# Reading a Nanobody Interface, Swap by Swap

## The surface being covered

The binder covers a patch of target made mostly of strands. Greasy side chains (Met, Phe, Leu, Ile) fill much of it, with acidic Glu and Asp and polar Thr, His and Asn among them. The target is a lipocalin-like domain-containing protein from Chitinophaga, and the binder is a nanobody. All structures and binding outcomes here are computer predictions, still to be tested by experiment.

Target sequence: MKKILVLSLLAFTACKKDNATVQQLDYKGKWNISRTISKEYTLNNGDTIFTKNDTSTFEHGAAYIDFQLNNKGGGDVLLYRNGGIDSMSYEAMTHAFFHLDSTLCEITSLADSSFNFNTLIFDNTTVPDKIQVTQDFFILSR

Starting binder sequence: QVQLVESGGGLVQAGGSLRLSCAASGSTSIFPAMGWYRQAPGKQRELVAAIILQRLIVYADSVKGRFTLSRDNAKNTVYLQMNSLKPEDTAVYYCNVTQKGRYWGQGTQVTVSS

Folding the sequences together gives this model.
């Protein structure tokens, strides 16, 4: 059953660019956050046990994320929500993956006016064959 | 809490080969992402190759067809076989694993002379 969960990480569309640096420029700039979805689950011996699945919805203009990317695979990302600002370092990885600080991010869809990605945090310090996953989805528009 | 042991760098003539290895250890035997990055002087660090979720292998376009990433799950070791080396492959190569955060090796120098 672990095989079913991994297939979602491979459901990206075909590459539209010849290299990761050019692809990252497609999502440069400011995006409104329409919704976030926070999931927690444990992978244990082929089983998946969900412990959190929360959705937050935002009025247009109330929350946004700004990808201030350079042309060399780096940059700064500013997250504005809940009256606060978080600044993170961006690092390109592939056409479908990047890092914000030390967090692995996966692009699940990208179009001219929509951009969905999620953060993947893995914690396998409790039991060797047990992985706790925290996954936050960002549903963006502009 | 994650310890990385890198080996295999050095000086090689253009067209030659090297094999890098990185053994990962810590409180767990499962690392959802493992791979190699490189950084040349004055340049940004860039991905070379990675294995994600123990099956998806990705390569930078500049090394595709010349470099091969493989993993020995029993030893939690990732290998980078580098063939047909070019002077532009000269860089410090860093092992990287992702767990709760990102962990880096100390780096191993690869120098390709023309």

Numbering runs sequentially along each chain. In the starting model, binder Arg45 and Arg102 both form salt bridges with target Glu91, binder Ile52 and Leu53 pack on greasy target residues, and binder Thr28 and Ile30 meet target Asn124. Each variant below is compared with the parent sequence, meaning the best design so far.

## Phenylalanine 31 to serine, with glutamine 99 to alanine

Would changing phenylalanine 31 to serine and glutamine 99 to alanine make the binder better? In the parent sequence, Phe31 (first binding loop, CDR1) only grazes target Asn124, while Gln99 (third loop, CDR3) packs against it.

Result: Probably, yes; the variant is predicted to bind better and becomes the parent sequence. Ser31 and Ala99 make only light contact, but binder Ser29 now packs on Asn124. Binder Ile30 loses its packing on target Ile131, and Arg102 its hydrogen bond to target His99. Trimming two bulky side chains may let the loops settle better, though the swaps came together and can't be credited separately.

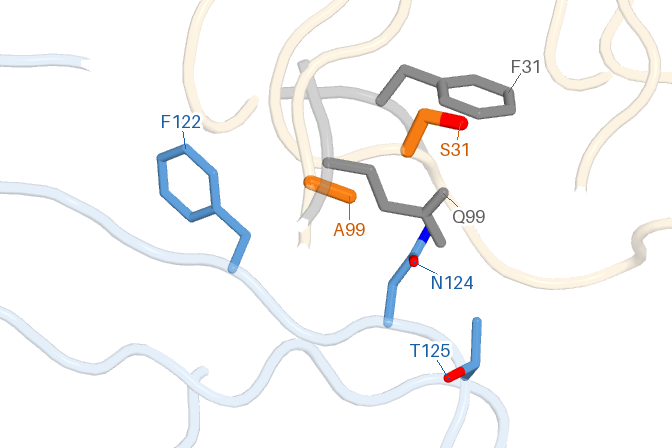
Close-up of phenylalanine 31 to serine and glutamine 99 to alanine, with old side chains gray, new ones orange, and target Phe122, Asn124 and Thr125 blue. Each close-up shows one of several predicted models, with close polar atoms joined by dashes; the description keeps to bonds found in a majority of the models.

## Isoleucine 30 to serine

Evaluate how isoleucine 30 to serine affects this binder compared with the parent sequence. Ile30, in CDR1, uses its backbone to hydrogen-bond target Asn124.

Result: It probably underperforms the parent, which stays in place. The model can't place this variant with confidence, so its contacts are unknown. A backbone bond doesn't depend directly on the side chain; the loss of greasy bulk is a possible cause.

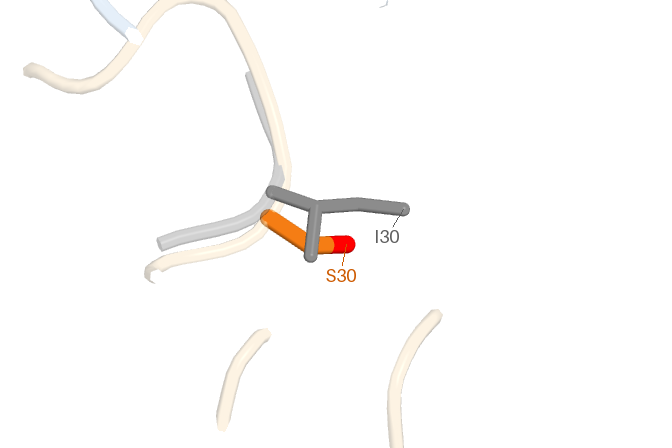
Close-up of isoleucine 30 to serine, with no target residue near enough to be drawn.

## Arginine 102 to lysine

I hope you don't mind my asking, but does arginine 102 to lysine reduce how well the binder holds onto the target? Arg102, in CDR3, forms a salt bridge with target Glu91 and packs on target His99 and Ser102.

Result: Yes, the predicted hold is greatly reduced, and the parent sequence stays. No reliable pose emerges. Lysine keeps the positive charge, so charge alone seems not to be enough; arginine's larger, flatter head group probably matters.

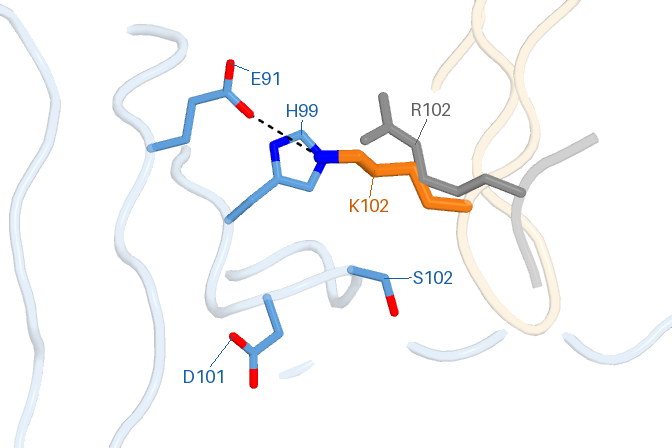
Close-up of arginine 102 to lysine, with target Glu91, His99, Asp101 and Ser102.

## Leucine 53 to phenylalanine

Would leucine 53 to phenylalanine disrupt binding to the target? Leu53, in the second loop (CDR2), packs on target Leu43 and Phe122.

Result: Yes, binding is predicted to be badly disrupted, so the parent sequence is kept. The variant's pose is too uncertain to read contacts from. Phenylalanine is greasy too, which suggests that its bulkier ring, rather than its polarity, is the problem.

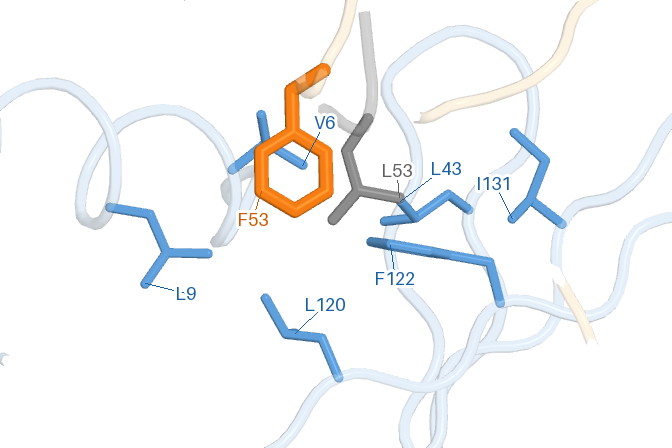
Close-up of leucine 53 to phenylalanine, with target Val6, Leu9, Leu43, Leu120, Phe122 and Ile131.

## Serine 31 to leucine

Serine 31 to leucine: keep or toss, binding-wise? Ser31 in CDR1 has only a glancing contact with target Asn124.

Result: Either; predicted binding is about the same, and the parent sequence carries on. Leu31 touches Asn124 just as lightly. A side chain with so little contact probably has little influence.

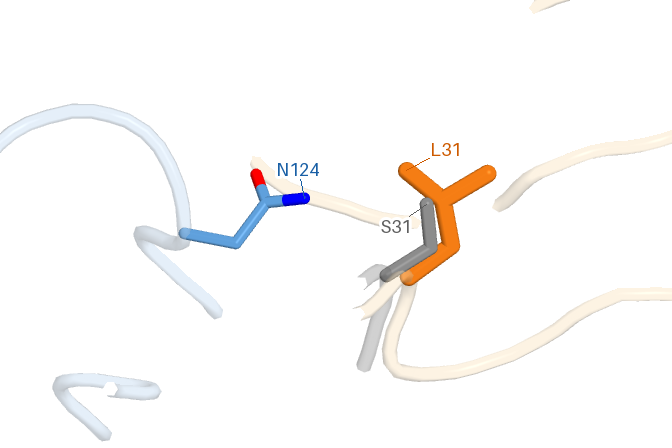
Close-up of serine 31 to leucine, with target Asn124.

## Leucine 53 to tryptophan, with alanine 99 to leucine

Would leucine 53 to tryptophan plus alanine 99 to leucine make the binder better? Leu53 packs on target Leu43 and Phe122, while Ala99 in CDR3 lightly touches target Phe122 and Asn124.

Result: Probably not; it looks worse by prediction, and the parent sequence remains. Trp53 keeps both of leucine's contacts, and Leu99 now packs on Phe122 and Asn124. The contacts therefore don't explain the loss, and the paired test can't say which swap is responsible.

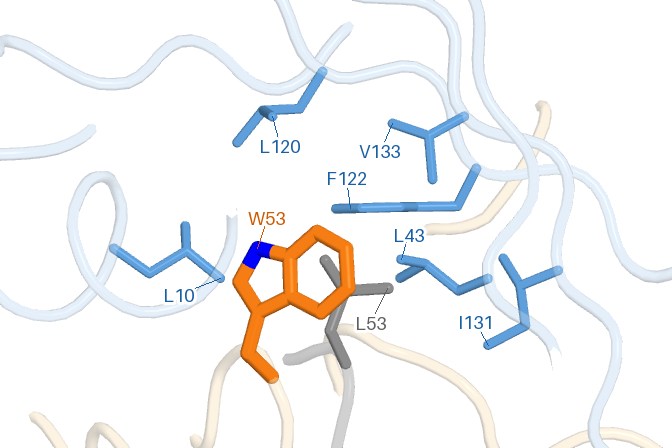
Close-up of leucine 53 to tryptophan, with target Leu10, Leu43, Leu120, Phe122, Ile131 and Val133.

## Proline 32 to lysine, with alanine 99 to proline

Evaluate how proline 32 to lysine and alanine 99 to proline, made together, affect this binder compared with the parent sequence. Pro32 in CDR1 packs on target Phe122, Asn124 and Ile131; Ala99 grazes Phe122 and Asn124.

Result: It probably underperforms by a wide margin, and the parent sequence holds. Neither new residue is placed confidently. Lysine would bring charge to a partly greasy spot, but this variant can't separate that from the effect of Pro99.

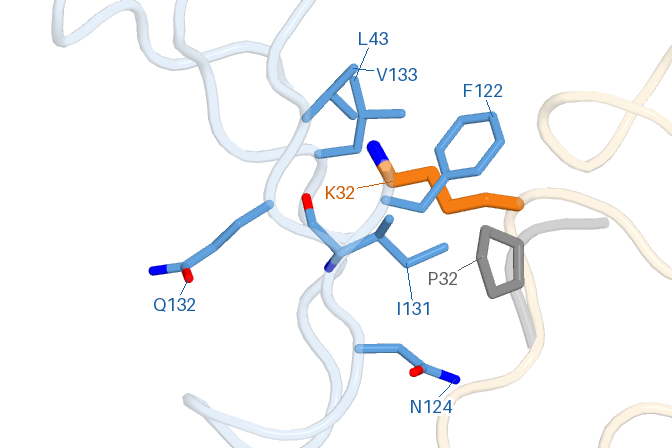
Close-up of proline 32 to lysine, the variant laid onto the earlier design's pose, with target Leu43, Phe122, Asn124, Ile131, Gln132 and Val133.

## Leucine 53 to arginine

I hope you don't mind another question, but does leucine 53 to arginine reduce how well the binder holds onto the target? Leu53 still packs on target Leu43 and Phe122.

Result: Yes, the hold is predicted to weaken, and the parent sequence stays. The new contacts can't be modelled reliably. Arginine is long and charged, probably a poor match for these greasy neighbors.

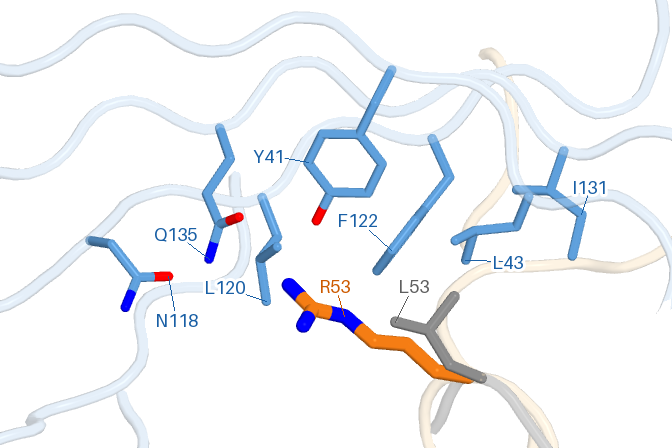
Close-up of leucine 53 to arginine, the variant laid onto the earlier design's pose, with target Tyr41, Leu43, Asn118, Leu120, Phe122, Ile131 and Gln135.

## Serine 29 to arginine, with isoleucine 52 to threonine

Would serine 29 to arginine and isoleucine 52 to threonine disrupt binding to the target? Ser29 in CDR1 packs on target Asn124 and hydrogen-bonds its backbone. Ile52 in CDR2 packs on target Phe97 and Leu104.

Result: Yes, severe disruption is predicted, and the parent sequence is unchanged. Neither replacement has a trustworthy position. Threonine is more polar than isoleucine and arginine far bulkier than serine, so either could contribute; the pair leaves this open.

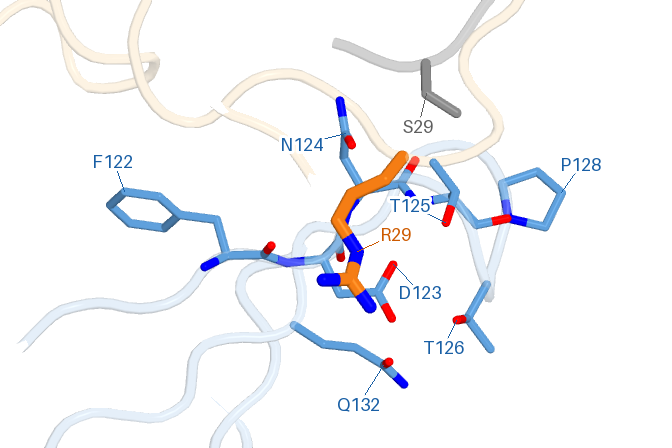
Close-up of serine 29 to arginine, the variant laid onto the earlier design's pose, with target Phe122, Asp123, Asn124, Thr125, Thr126, Pro128 and Gln132.

## Isoleucine 52 to tyrosine

Isoleucine 52 to tyrosine: keep or toss, binding-wise? Ile52 packs on target Phe97 and Leu104.

Result: Toss; binding is predicted to worsen, and the parent sequence stays. The modelled pose is not dependable. Tyrosine is larger and carries a polar hydroxyl, either of which may suit this greasy contact less well.

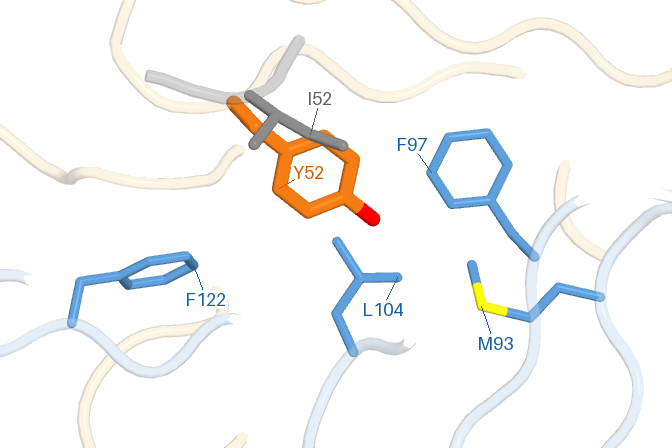
Close-up of isoleucine 52 to tyrosine, with target Met93, Phe97, Leu104 and Phe122.

## Proline 32 to alanine

Would proline 32 to alanine make the binder better? Pro32 packs on target Phe122, Asn124 and Ile131.

Result: Probably, yes; predicted binding improves, and this variant becomes the parent sequence. The whole pose shifts. Ala32 packs on target Leu104, binder Ile30 gains Phe122 and Ile131, and Ile52 gains Met93, while Ser29 loses Asn124 and Leu53 loses Phe122. The smaller, less rigid alanine may be what permits this rearrangement.

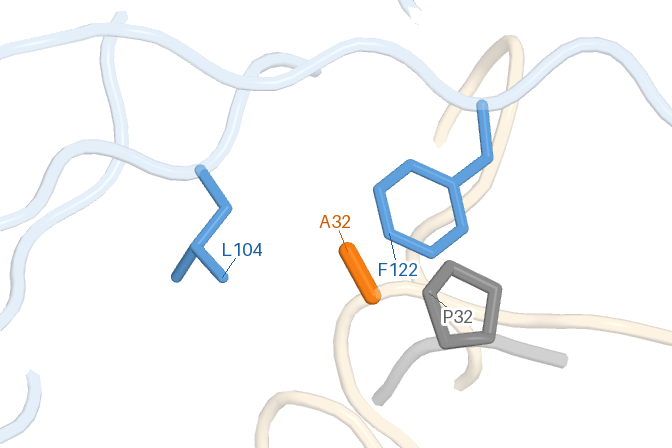
Close-up of proline 32 to alanine, the old binder laid onto the new pose, with target Leu104 and Phe122.

## Threonine 98 to valine

Evaluate how threonine 98 to valine affects this binder compared with the parent sequence. Thr98, in CDR3, hydrogen-bonds target His99 and packs on it.

Result: It probably underperforms, so the parent sequence is retained. Val98 only skims target His99, Ser102 and Leu104. Valine is close to threonine in size but has no hydroxyl, so the lost hydrogen bond is a likely cause.

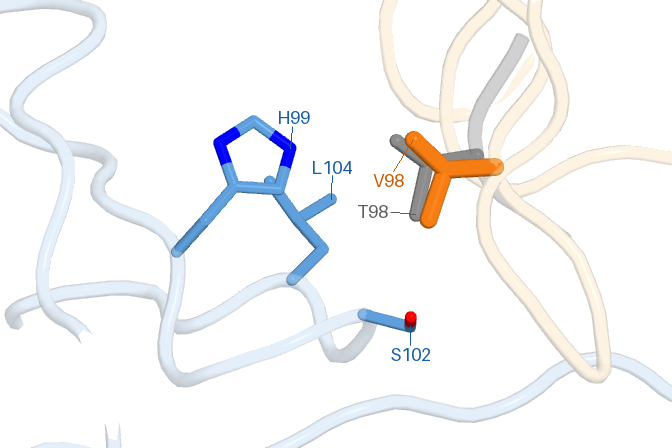
Close-up of threonine 98 to valine, with target His99, Ser102 and Leu104.

## Alanine 99 to proline

I hope you don't mind my asking, but does alanine 99 to proline, on its own, reduce how well the binder holds onto the target? Ala99 now lightly touches target Ile121 and Phe122.

Result: Yes, the predicted hold drops sharply, and the parent sequence stays. No pose can be trusted. Since alanine's contacts are slight, the likelier cause is proline's rigid ring restricting the loop.

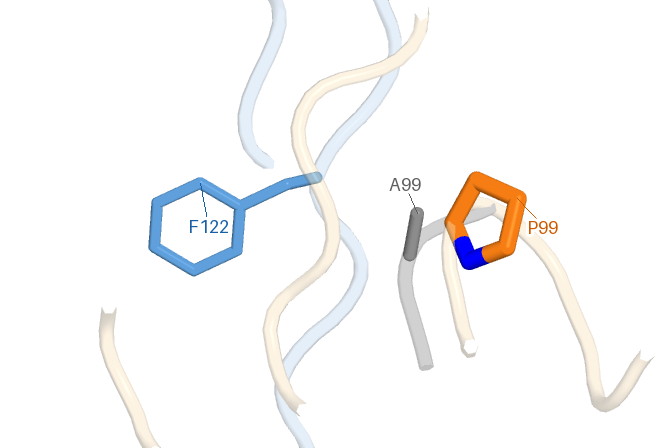
Close-up of alanine 99 to proline, with target Phe122.

## Valine 58 to histidine

Would valine 58 to histidine disrupt binding to the target? Val58, in the CDR2 region, packs on target Thr94.

Result: No, it is predicted to enhance binding, and the variant becomes the parent sequence. His58 packs on the same Thr94, so the listed contacts don't explain the gain. Histidine's polar ring may simply suit a polar neighbor better than valine does.

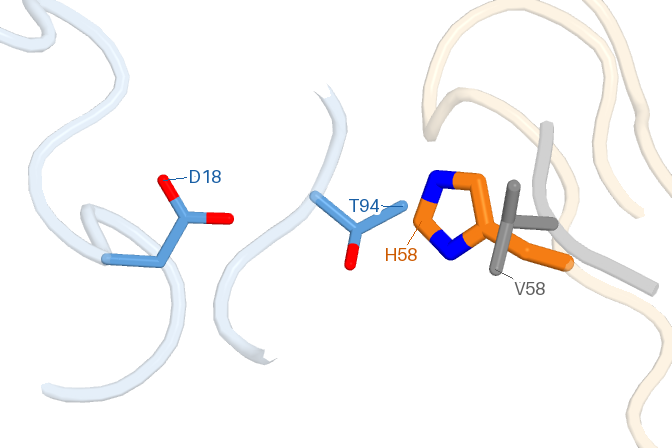
Close-up of valine 58 to histidine, with target Asp18 and Thr94.

## Alanine 50 to tryptophan, with lysine 100 to arginine

Alanine 50 to tryptophan plus lysine 100 to arginine: keep or toss, binding-wise? Ala50 in CDR2 just reaches target Met93. Lys100 in CDR3 packs on target Ile121 and Asp123, with a salt bridge to Asp123 and a backbone-to-backbone hydrogen bond with Phe122.

Result: Toss; binding is predicted to be far worse, and the parent sequence stays. Arg100 keeps every lysine contact and Trp50 packs on Met93, yet the pose shifts: Ala32 loses Leu104, and Leu53 loses Phe97 and Leu120. The much larger Trp50 may force that shift, but the swaps weren't separated.

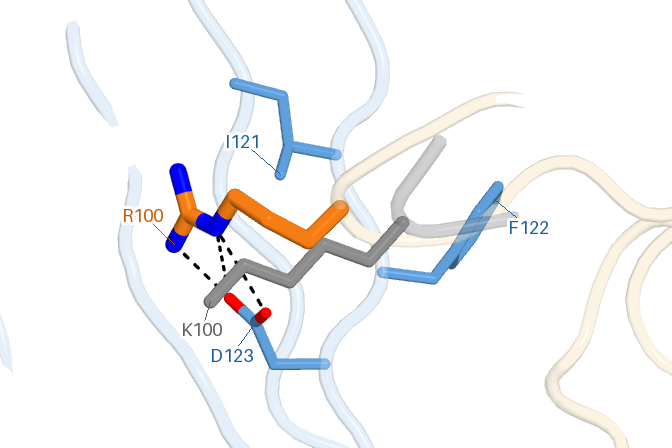
Close-up of lysine 100 to arginine, with target Ile121, Phe122 and Asp123.

## Leucine 56 to isoleucine

Would leucine 56 to isoleucine make the binder better? Leu56 in CDR2 packs on target Phe97.

Result: Probably not; predicted binding looks about the same, and the parent sequence is kept. Ile56 still packs on Phe97, and binder Thr98 gains packing on Leu104. The two side chains are similarly greasy and equal in size, which fits the small effect.

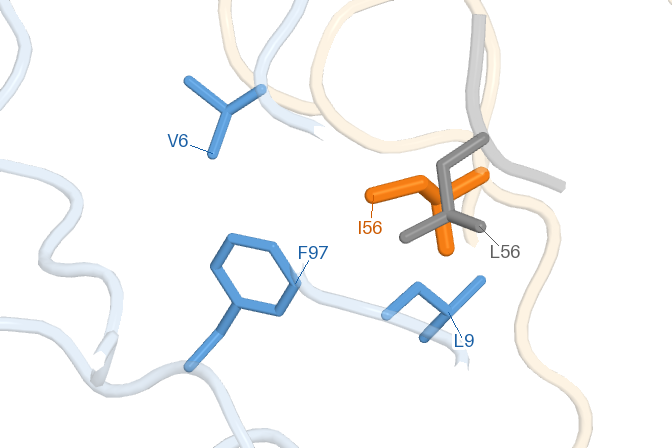
Close-up of leucine 56 to isoleucine, with target Val6, Leu9 and Phe97.

## Serine 31 to aspartate

Evaluate how serine 31 to aspartate affects this binder compared with the parent sequence. Ser31 now grazes target Phe122.

Result: It probably about matches the parent, which stays in place. Asp31 grazes Phe122 too. Even a negative charge seems to matter little where contact is this slight.

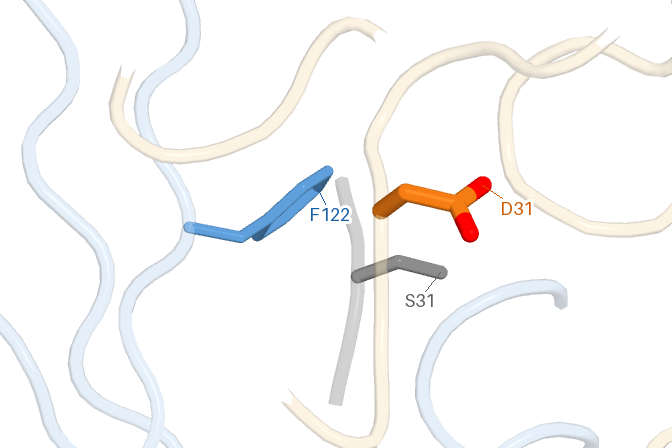
Close-up of serine 31 to aspartate, with target Phe122.

## The best design

The overall best is the variant that brought in histidine 58. It differs from the start by Ser31, Ala32, His58 and Ala99, and is predicted to bind far better, with moderate confidence in its modelled interface.

Best binder sequence: QVQLVESGGGLVQAGGSLRLSCAASGSTSISAAMGWYRQAPGKQRELVAAIILQRLIHYADSVKGRFTLSRDNAKNTVYLQMNSLKPEDTAVYYCNVTAKGRYWGQGTQVTVSS

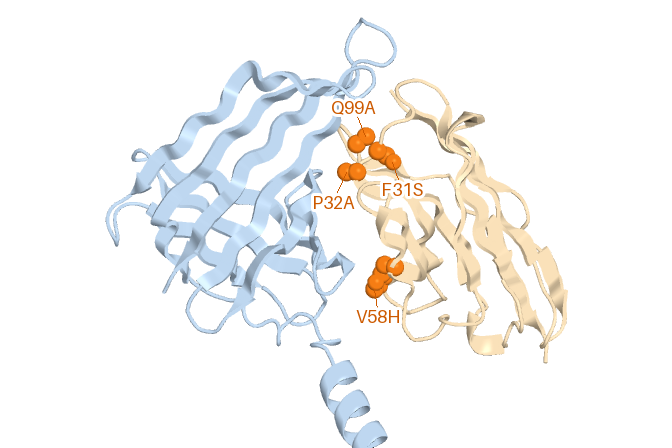
The whole final complex, target pale blue and binder pale orange, with the side chains that differ from the start as orange spheres.

## What this target wants from a binder

The predictions favor arginine at binder position 102, facing target Glu91; lysine loses heavily despite its matching charge. Arg45 also pairs with Glu91 but is untested.

They favor medium-sized greasy side chains in the middle. Leucine suits position 53: phenylalanine and arginine each do worse alone, and tryptophan did worse in a pair. Isoleucine suits position 52 better than tyrosine, and position 30 better than serine. At position 56, leucine and isoleucine seem interchangeable.

Threonine 98 is worth keeping for its hydrogen bond to target His99. Histidine beats valine at position 58, for reasons the contacts leave unclear.

Small residues suit two loop positions. Alanine beats proline at 32, and proline is best avoided at 99, where alanine arrived as half of a successful pair. Position 31 tolerates serine, leucine or aspartate, so it offers little leverage.

Some questions stay open. Lysine 100 pairs with target Asp123, and arginine keeps those contacts, but it was tried only beside tryptophan 50. Arginine 29, threonine 52, lysine 32 and leucine 99 were also tested only in losing pairs, so the blame for each remains uncertain.